User: Which surface of human Tim13, a mitochondrial import translocase subunit, does this antibody Fv cover?

Target: MEGGFGSDFGGSGSGKLDPGLIMEQVKVQIAVANAQELLQRMTDKCFRKCIGKPGGSLDNSEQKCIAMCMDRYMDAWNTVSRAYNSRLQRERANM

Starting design: VH: QVQLVQSGAEVKKPGASVKVSCKAFGYDFTVYKLHWVRQAPGQGLEWVGWIRPEDGDTNYAQKFQGRVTMTRDTSISTAYMELSRLRSDDTAVYYCARFVAYQMAIDIWGQGTMVTVSS VL: DIQMTQSPSSVSASVGDRVTIACRASESVLIFLNWYQQRPGKAPQLLIYAALTKASGVPSRFSGSGSGTDFTLTINSLQPEDFATYYCQQGMITWPTFGGGTKLEIK

This is the structural model for those sequences.
């Protein structure tokens, strides 16, 4: 399903293309795709961990569980994103 | 109602320390990170650090490393920020603010604490 | 760190006008860009999170757009109470960085 922001996501590239800029954008899109997949996975895991019963609304304890679970996964996500960006910059410097 | 209430204004001399408190009302204090953000007069917002009240873990901006200490007392739902070896350029309003991970945003701010550092 | 650049630094406009404020990140923040409104003498208040989602109680005249590195806040039909400074802030990493602010003055 195409989301409302999906076309804007990573689609803000320049109309003026040179090979160096194209390579840079490909590396950025890979980082975005990896971070987006991680975010989706952690959202799914936190909902599965915290929401154990069918229902239309979240009770107070479920909301707290989701908030705390997402906080810990956000820390992990930041660690992964920083490591990937560091590798990307090293590859750029090795050219 | 959800709110963060901070301690009153402070006037300090260079070289002194200041400790600002931030008390949470209307929500479970242990669930959300608290950020500290400052604003010098006429200037923008500058992040100081955060504390996770559940376990007391902290993360400080590099600029404040070694001078700031963030603590909390969960029994009274209160966070503290202590800034030492004050300089005149530490003059600012200091805010505590609640971070909500599923919004990836700061949603509730304290009223701010003015800290003035002058000789 | 992810540097956030806002433009313009100030804008003067009349009630009823449409105002657009830009924010650019030094590297992609995906959709994790927040907007805050700070009225004179008050704490900032969350206006928009995740680039386009309005916080609770925010009037419909406020909207956000963008992704990646380029974002905008739009105020349609400016009201007198919209006199404030607006800040963008990246929420992608746990040490937030803020834009320099845009001061909106209403004539």
């Amino acid at each position: 399903m195409e989301g409302g922001f999906g076309s804007d996501f990573g689609g803000s590239g320049s109309g003026k293309l040179d090979p160096g800029l194209i390579m840079e954008q490909v590396k950025v899109q890979i980082a975005v795709a990896n971070a987006q997949e991680l975010l989706q996975r952690m959202t799914d895991k936190c909902f599965r961990k915290c929401i154990g019963k069918p229902g239309g609304s979240l009770d107070n304890s479920e909301q707290k569980c989701i908030a705390m679970c997402m906080d810990r996964y956000m820390d992990a996500w930041n660690t992964v994103s920083r490591a990937y960006n560091s590798r990307l910059q090293r590859e750029r410097a090795n050219m | 109602q959800v709110q963060l209430v901070q301690s009153g204004a402070e006037v300090k001399k260079p070289g002194a320390s200041v400790k600002v408190s931030c008390k949470a009302f209307g929500y479970d204090f242990t669930v959300y990170k608290l950020h500290w953000v400052r604003q010098a007069p006429g200037q923008g917002l500058e992040w100081v650090g955060w504390i996770r009240p559940e376990d007391g873990d902290t993360n400080y901006a590099q600029k404040f490393q070694g001078r700031v200490t963030m603590t909390r007392d969960t029994s009274i739902s209160t966070a503290y920020m202590e800034l030492s070896r004050l300089r005149s350029d530490d003059t600012a309003v200091y805010y505590c603010a609640r971070f909500v991970a599923y919004q990836m945003a700061i949603d509730i701010w304290g009223q701010g604490t003015m800290v003035t550092v002058s000789s | 760190d992810i540097q956030m650049t806002q433009s313009p630094s100030s804008v003067s406009a009349s009630v009823g006008d449409r105002v657009t404020i830009a924010c650019r990140a030094s590297e992609s923040v995906l959709i994790f860009l927040n907007w805050y409104q700070q009225r004179p003498g008050k704490a900032p208040q969350l206006l928009i999170y995740a680039a386009l989602t309005k916080a609770s109680g925010v009037p419909s005249r406020f909207s956000g757009s963008g992704s990646g590195t380029d974002f905008t806040l739009t105020i349609n039909s400016l009201q007198p109470e919209d006199f404030a400074t607006y800040y963008c802030q990246q929420g992608m990493i746990t040490w937030p960085t803020f834009g320099g602010g845009t001061k909106l003055e209403i004539k």

Model: The modelled site is helical, spanning parts of Glu24 to Met42 and Gln63 to Arg82, and mixes hydrophobic and charged side chains. All structures and binding effects here are computed, not measured. Binder residues carry H: or L: for the heavy or light chain, target residues have no prefix, and numbering is sequential along each chain. Each trial modifies the best design so far, called the reference. Initially that is the starting design, which has no reliable pose.

User: What do H:Ala101Phe in CDR-H3 and L:Ile93Val and L:Trp95Arg in CDR-L3 do?

Model: The design ranks as poorly as the start. Neither docks convincingly, so contacts cannot be compared.

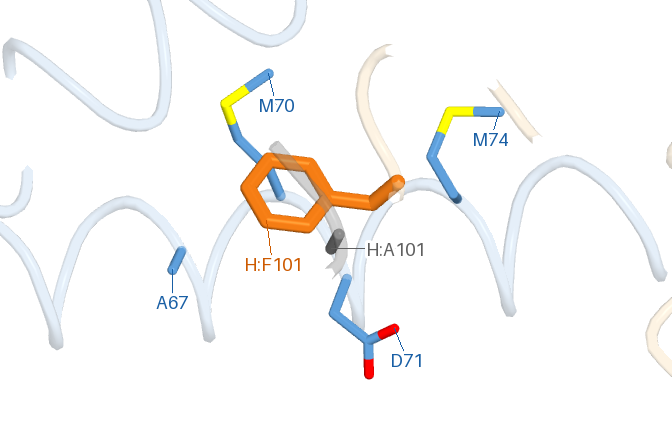
H:Ala101Phe is shown with Met70 and Met74, with the old side chain gray, the new orange and target residues blue. Dashes in these pictures mark polar contacts in a single prediction; only those that persist from model to model count as bonds in the text.

User: What about H:Asp55Trp in CDR-H2, with H:Tyr102Ile and L:Trp95Gln?

Model: The ranking stays equally low. Redistributing aromatic rings among these loops leaves the placement uncertain.

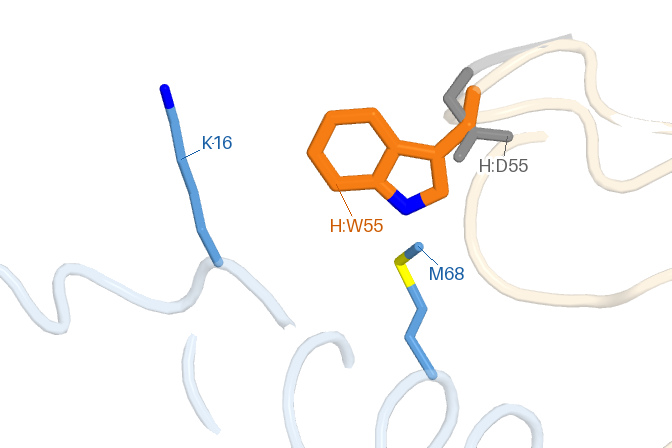
H:Asp55Trp is overlaid on the new pose, with Lys16 and Met68.

User: And H:Tyr32Phe in CDR-H1, H:Arg52Asp in CDR-H2 and L:Leu30Tyr in CDR-L1?

Model: Predicted affinity is unchanged. Removing a hydroxyl, reversing a charge and adding a ring yield no dependable interface.

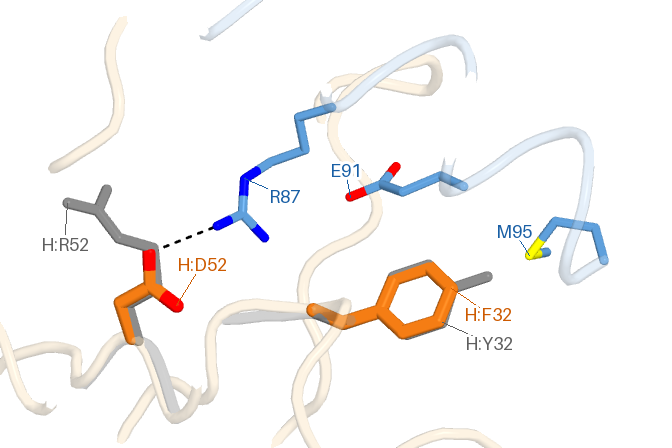
H:Arg52Asp and H:Tyr32Phe are overlaid on the new pose, with Arg87, Glu91 and Met95.

User: How do H:Tyr32Leu, L:Leu30Met and the CDR-L2 mutation L:Leu52Tyr fare?

Model: They rank no better, and the pose remains unresolved.

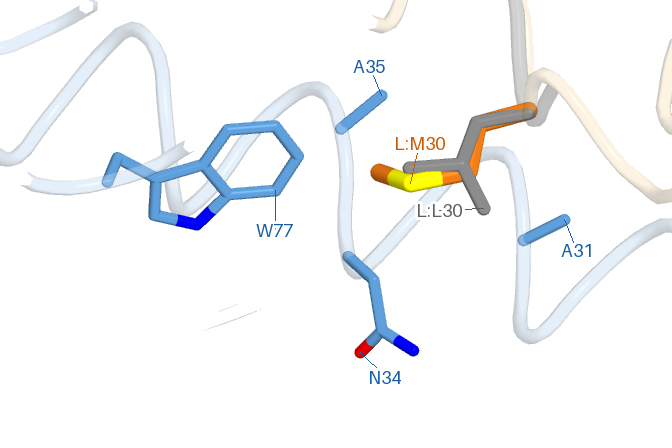
An overlay shows L:Leu30Met with Asn34, Ala35 and Trp77.

User: What does H:Tyr32Trp do alone?

Model: The calculation rates it just as poorly. A larger ring here does not settle the docking.

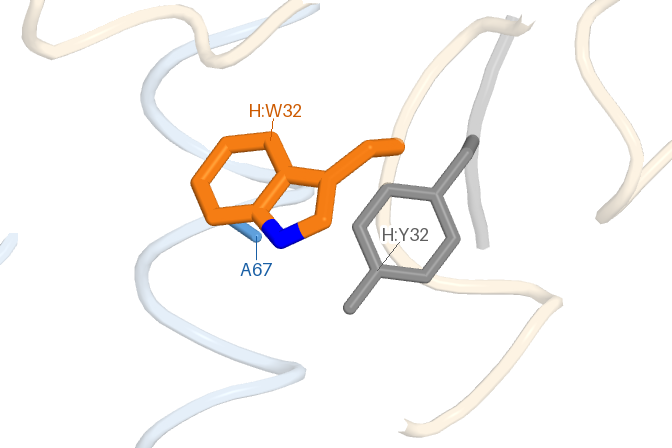
H:Tyr32Trp appears with Ala67.

User: And H:Arg52Glu, H:Asp55Tyr and H:Tyr102Val?

Model: Predicted affinity stays level. With CDR-H2 charges rearranged and CDR-H3 trimmed, there are still no trustworthy contacts.

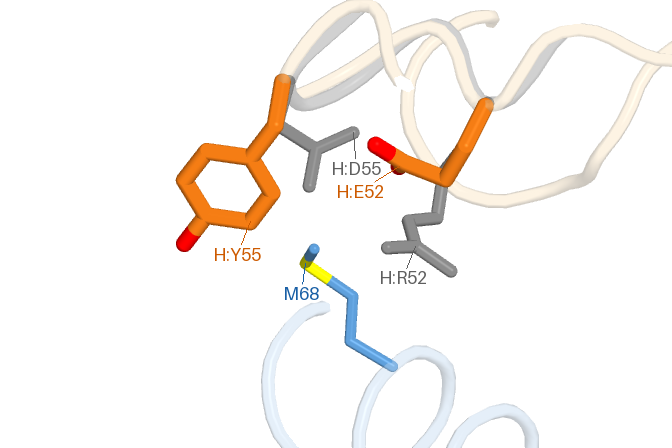
An overlay shows H:Arg52Glu and H:Asp55Tyr with Met68.

User: What follows from H:Glu54Trp, L:Glu27Leu and L:Ile93Thr?

Model: The rank is equally poor. Two acidic loop positions turn hydrophobic and CDR-L3 gains a hydroxyl, without a credible pose emerging.

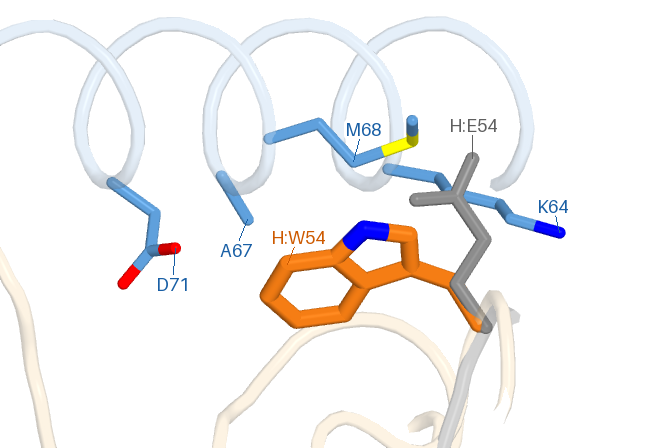
An overlay shows H:Glu54Trp with Lys64, Met68 and Asp71.

User: How about H:Tyr32Asn, H:Lys33His and H:Arg52Trp?

Model: The calculation again finds no advantage. This variant gives up two positive charges, and its placement stays doubtful.

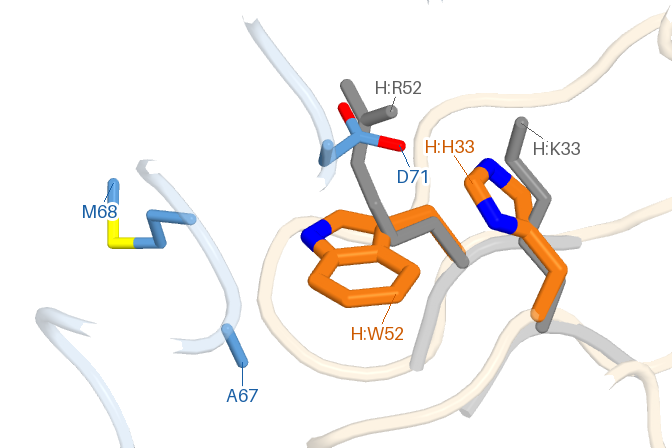
An overlay shows H:Arg52Trp and H:Lys33His with Ala67, Met68 and Asp71.

User: And H:Ala101Tyr alone?

Model: It ranks level with the start, with no clear pose to interpret. No mutation so far is carried forward.

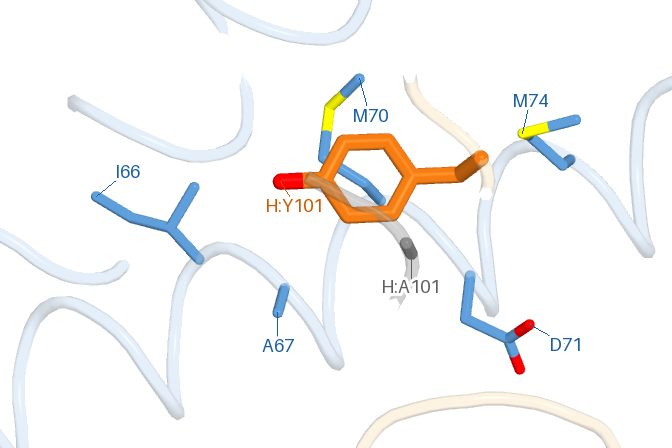
H:Ala101Tyr appears with Met70, Asp71 and Met74.

User: What does L:Met92Leu in CDR-L3 do?

Model: Predicted affinity rises sharply, making this the reference. A well-defined pose appears, with L:Leu92 resting against Trp77 and a backbone hydrogen bond linking it to Asn78. As the only mutation, it earns the credit. Leucine is branched and less flexible than methionine, so it may fit beside the tryptophan ring in a way that steadies the loop.

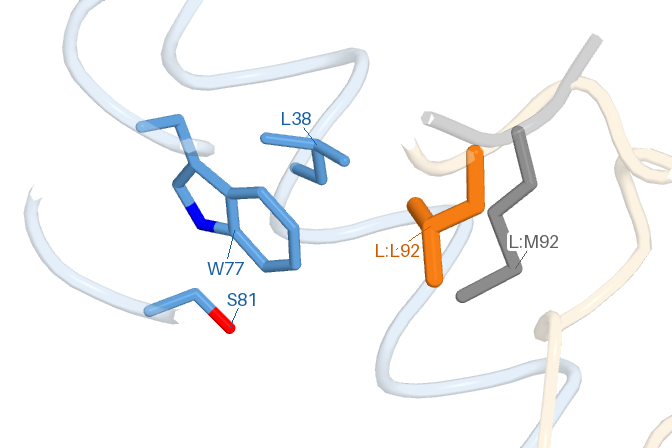
L:Met92Leu appears with Leu38, Trp77 and Ser81.

User: What about H:Val31Met, H:Glu54Asp and L:Leu92Phe?

Model: The design ranks far worse and is dropped. In the reference, H:Val31 lies against Lys64 and Met68, H:Glu54 touches Met68 and forms a salt bridge with Arg72, and L:Leu92 meets Trp77. The variant has no reliable pose. Phenylalanine may be too bulky beside Trp77, but this trial cannot separate the three mutations.

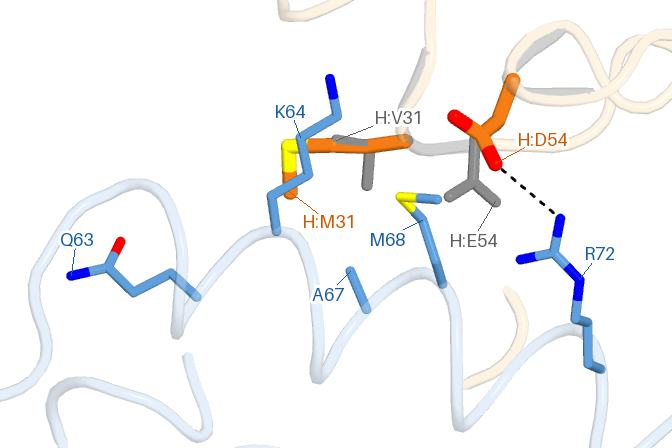
An overlay shows H:Val31Met and H:Glu54Asp with Lys64, Met68 and Arg72.

User: And H:Tyr102Pro in CDR-H3?

Model: Predicted affinity is about the same, so the reference stays. Tyrosine only grazes Met70, whereas proline sits against it, and H:Met104 gains contact with Met42. A salt bridge also appears between L:Arg18 and Glu2. The aromatic ring seems dispensable, but extra contacts need not improve a ranking.

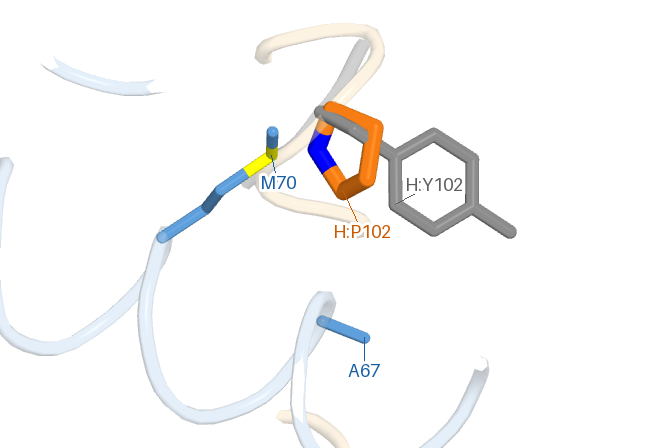
H:Tyr102Pro appears with Ala67 and Met70.

User: How do H:Thr30Glu, H:Ala101Val and L:Trp95Pro fare?

Model: They are slightly favored by the calculation, and all enter the reference. In CDR-H1, H:Glu30 merely brushes Met68, as threonine does. H:Val101 keeps alanine's contacts with Met70 and Asp71 and adds Ala67 and Met74. L:Pro95 gives up tryptophan's contact with Arg82, while L:Ile93 gains Trp77 and L:Thr94 loses a hydrogen bond to Asn78. Fuller packing by valine may outweigh the losses, though its effect is not isolated.

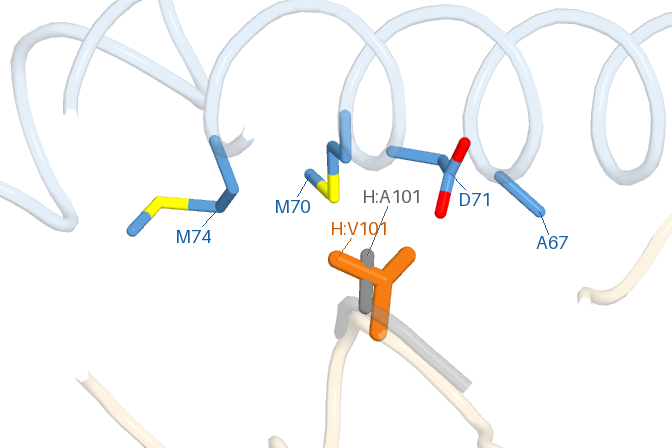
H:Ala101Val appears with Ala67, Met70, Asp71 and Met74.

User: What does L:Phe32Tyr in CDR-L1 change?

Model: The ranking hardly moves, and phenylalanine stays. Both rings contact Ala35 and Leu38, but tyrosine loses Leu39. This hydrophobic patch probably has little to offer a hydroxyl.

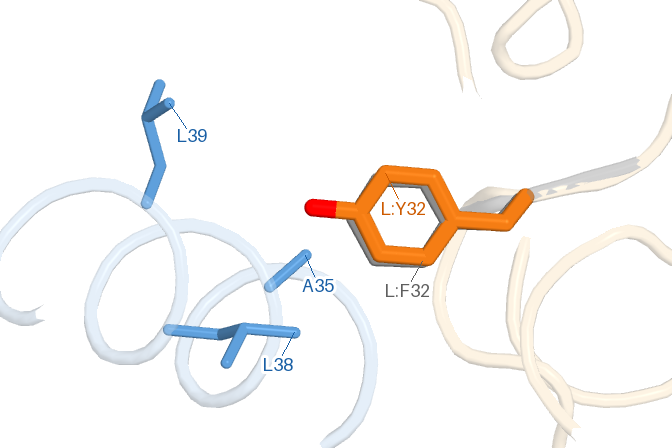
L:Phe32Tyr appears with Ala35, Leu38 and Leu39.

User: And H:Lys33Arg, H:Arg52His and L:Leu30Ser?

Model: Predicted affinity falls steeply, so none is kept. In the reference, H:Lys33 and H:Arg52 both form salt bridges with Asp71 and Asp75, although H:Arg52 also lies against the like-charged Arg72. L:Leu30 covers Asn34 and Ala35. The variant no longer docks convincingly. Histidine is mostly neutral, arginine presents its charge differently from lysine, and serine offers little packing surface, so any of them could contribute.

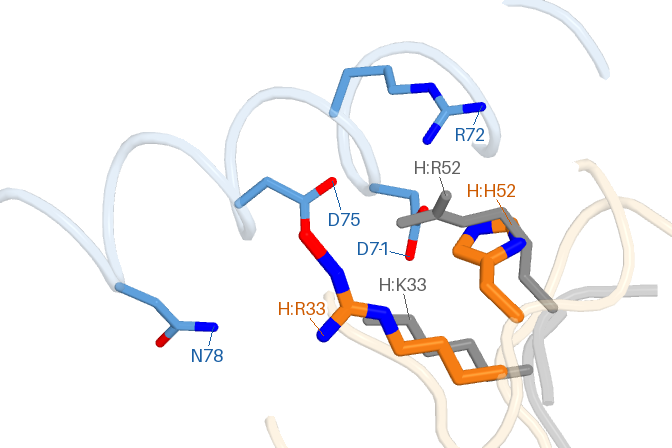
H:Arg52His and H:Lys33Arg appear with Asp71, Arg72 and Asp75.

User: What does H:Glu54Asp do by itself?

Model: The modelled interaction is about as strong, and the reference stands. The shorter acid keeps both the Met68 contact and the Arg72 salt bridge. Elsewhere, H:Trp50 reaches Asp75, L:Leu30 reaches Ala31, and L:Asp70 is no longer near the like-charged Glu24, without net benefit. This tolerance suggests that the earlier loss with this mutation owes more to its partners.

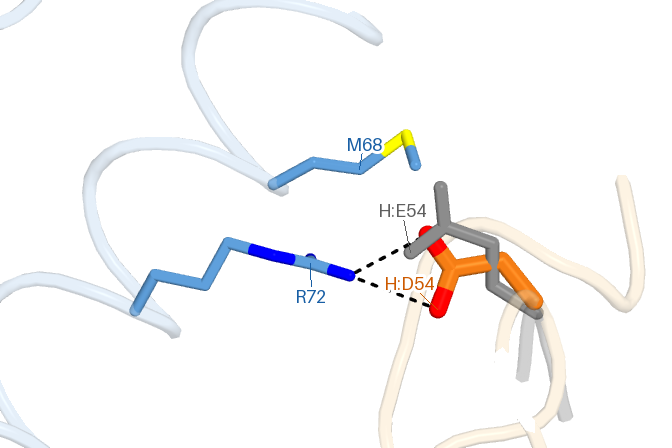
H:Glu54Asp appears with Met68 and Arg72.

User: How about H:Asp28His, H:Arg52Lys and H:Val101Phe?

Model: The calculation strongly disfavors them, and they are discarded. The pose becomes uncertain, whereas the reference pairs H:Asp28 in CDR-H1 with Lys64, pairs H:Arg52 with Asp71 and Asp75, and seats H:Val101 against Met70 and Met74. Losing an acid, shortening a basic side chain and crowding the helix with a ring are all plausible causes.

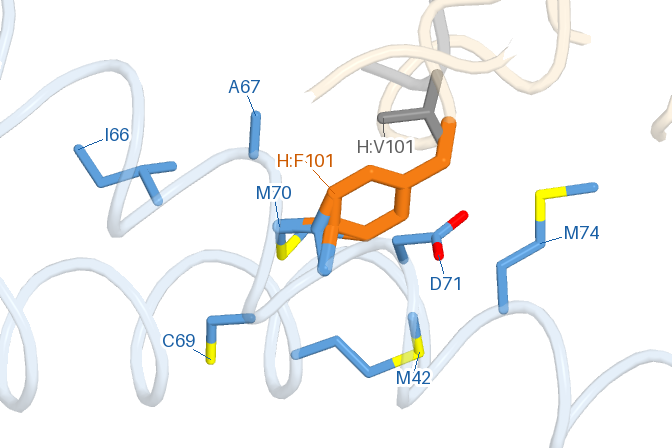
H:Val101Phe appears with Met42, Met70, Asp71 and Met74.

User: And H:Val31Met, H:Tyr102Pro and L:Leu52Ser?

Model: Predicted affinity is higher, and this becomes the reference. H:Met31 keeps the Lys64 contact and trades Met68 for Ala67, while H:Pro102 meets Met70 more fully than tyrosine. Neither L:Leu52 nor L:Ser52 consistently touches the target. H:Glu30 also gains a salt bridge with Lys64, and H:Val101 reaches Met42. Proline alone is neutral in an earlier reference, so the gain may depend on its companions or the changed background. With methionine tolerated here, L:Leu92Phe becomes the likeliest cause of the earlier loss involving both.

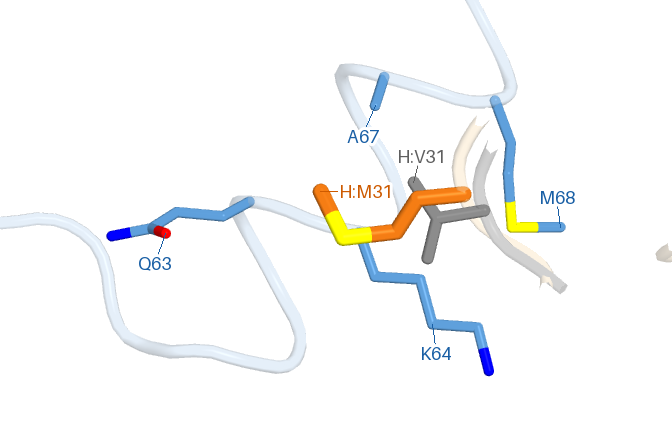
H:Val31Met appears with Lys64, Ala67 and Met68.

User: What do H:Leu34Ile, H:Val100Ile and L:Pro95Ser do?

Model: The design ranks about the same and is not adopted. None of these loop positions holds a lasting target contact before or after. Elsewhere, gains including a salt bridge from L:Glu27 to Arg82 may offset H:Val101 losing Asp71 and Met74 and L:Ile93 losing Trp77.

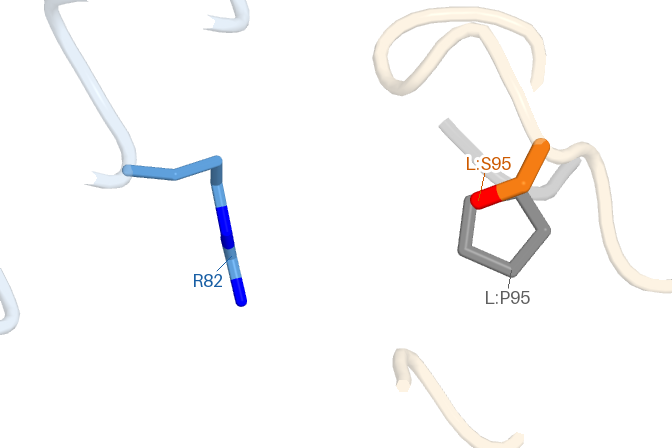
L:Pro95Ser appears with Arg82.

User: Which design is best overall?

Model: The current reference, which ranks far better than the start and has a confidently modelled interface. It carries H:Thr30Glu, H:Val31Met, H:Ala101Val, H:Tyr102Pro, L:Leu52Ser, L:Met92Leu and L:Trp95Pro.

Final design: VH: QVQLVQSGAEVKKPGASVKVSCKAFGYDFEMYKLHWVRQAPGQGLEWVGWIRPEDGDTNYAQKFQGRVTMTRDTSISTAYMELSRLRSDDTAVYYCARFVVPQMAIDIWGQGTMVTVSS VL: DIQMTQSPSSVSASVGDRVTIACRASESVLIFLNWYQQRPGKAPQLLIYAASTKASGVPSRFSGSGSGTDFTLTINSLQPEDFATYYCQQGLITPPTFGGGTKLEIK

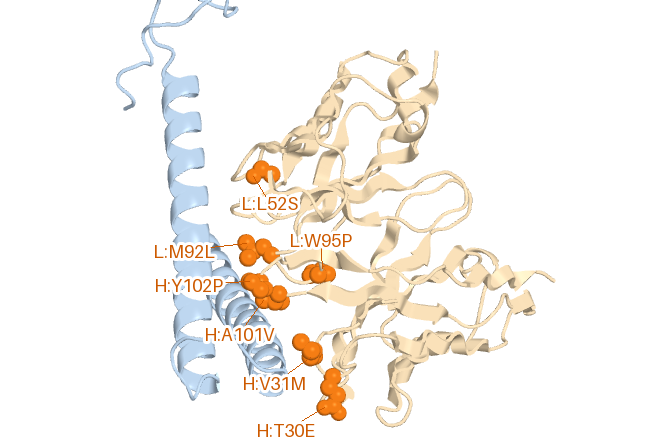
The final complex shows the target in pale blue and the binder in pale orange, with side chains that differ from the start as orange spheres.

User: What does this target want from a binder?

Model: The predictions most clearly favor L:Leu92 against Trp77, with CDR-L3 backbone hydrogen bonds involving Asn78 and Arg82. The favored design places hydrophobic L:Leu30, L:Ile31 and L:Phe32 around Ala35, and H:Val101, H:Pro102 and H:Met104 over the patch formed by Met42, Met70 and Met74. It also matches charges: H:Asp28 and H:Glu30 face Lys64, H:Lys33 and H:Arg52 face the Asp71 and Asp75 pair, and H:Glu54 and H:Asp55 face Arg72.

The predictions favor leucine over methionine beside Trp77. They also argue against putting bulky rings in place of L:Leu92 or H:Val101 and against disturbing the salt bridges of H:Asp28, H:Lys33 and H:Arg52, though those cautions rest on combined mutations.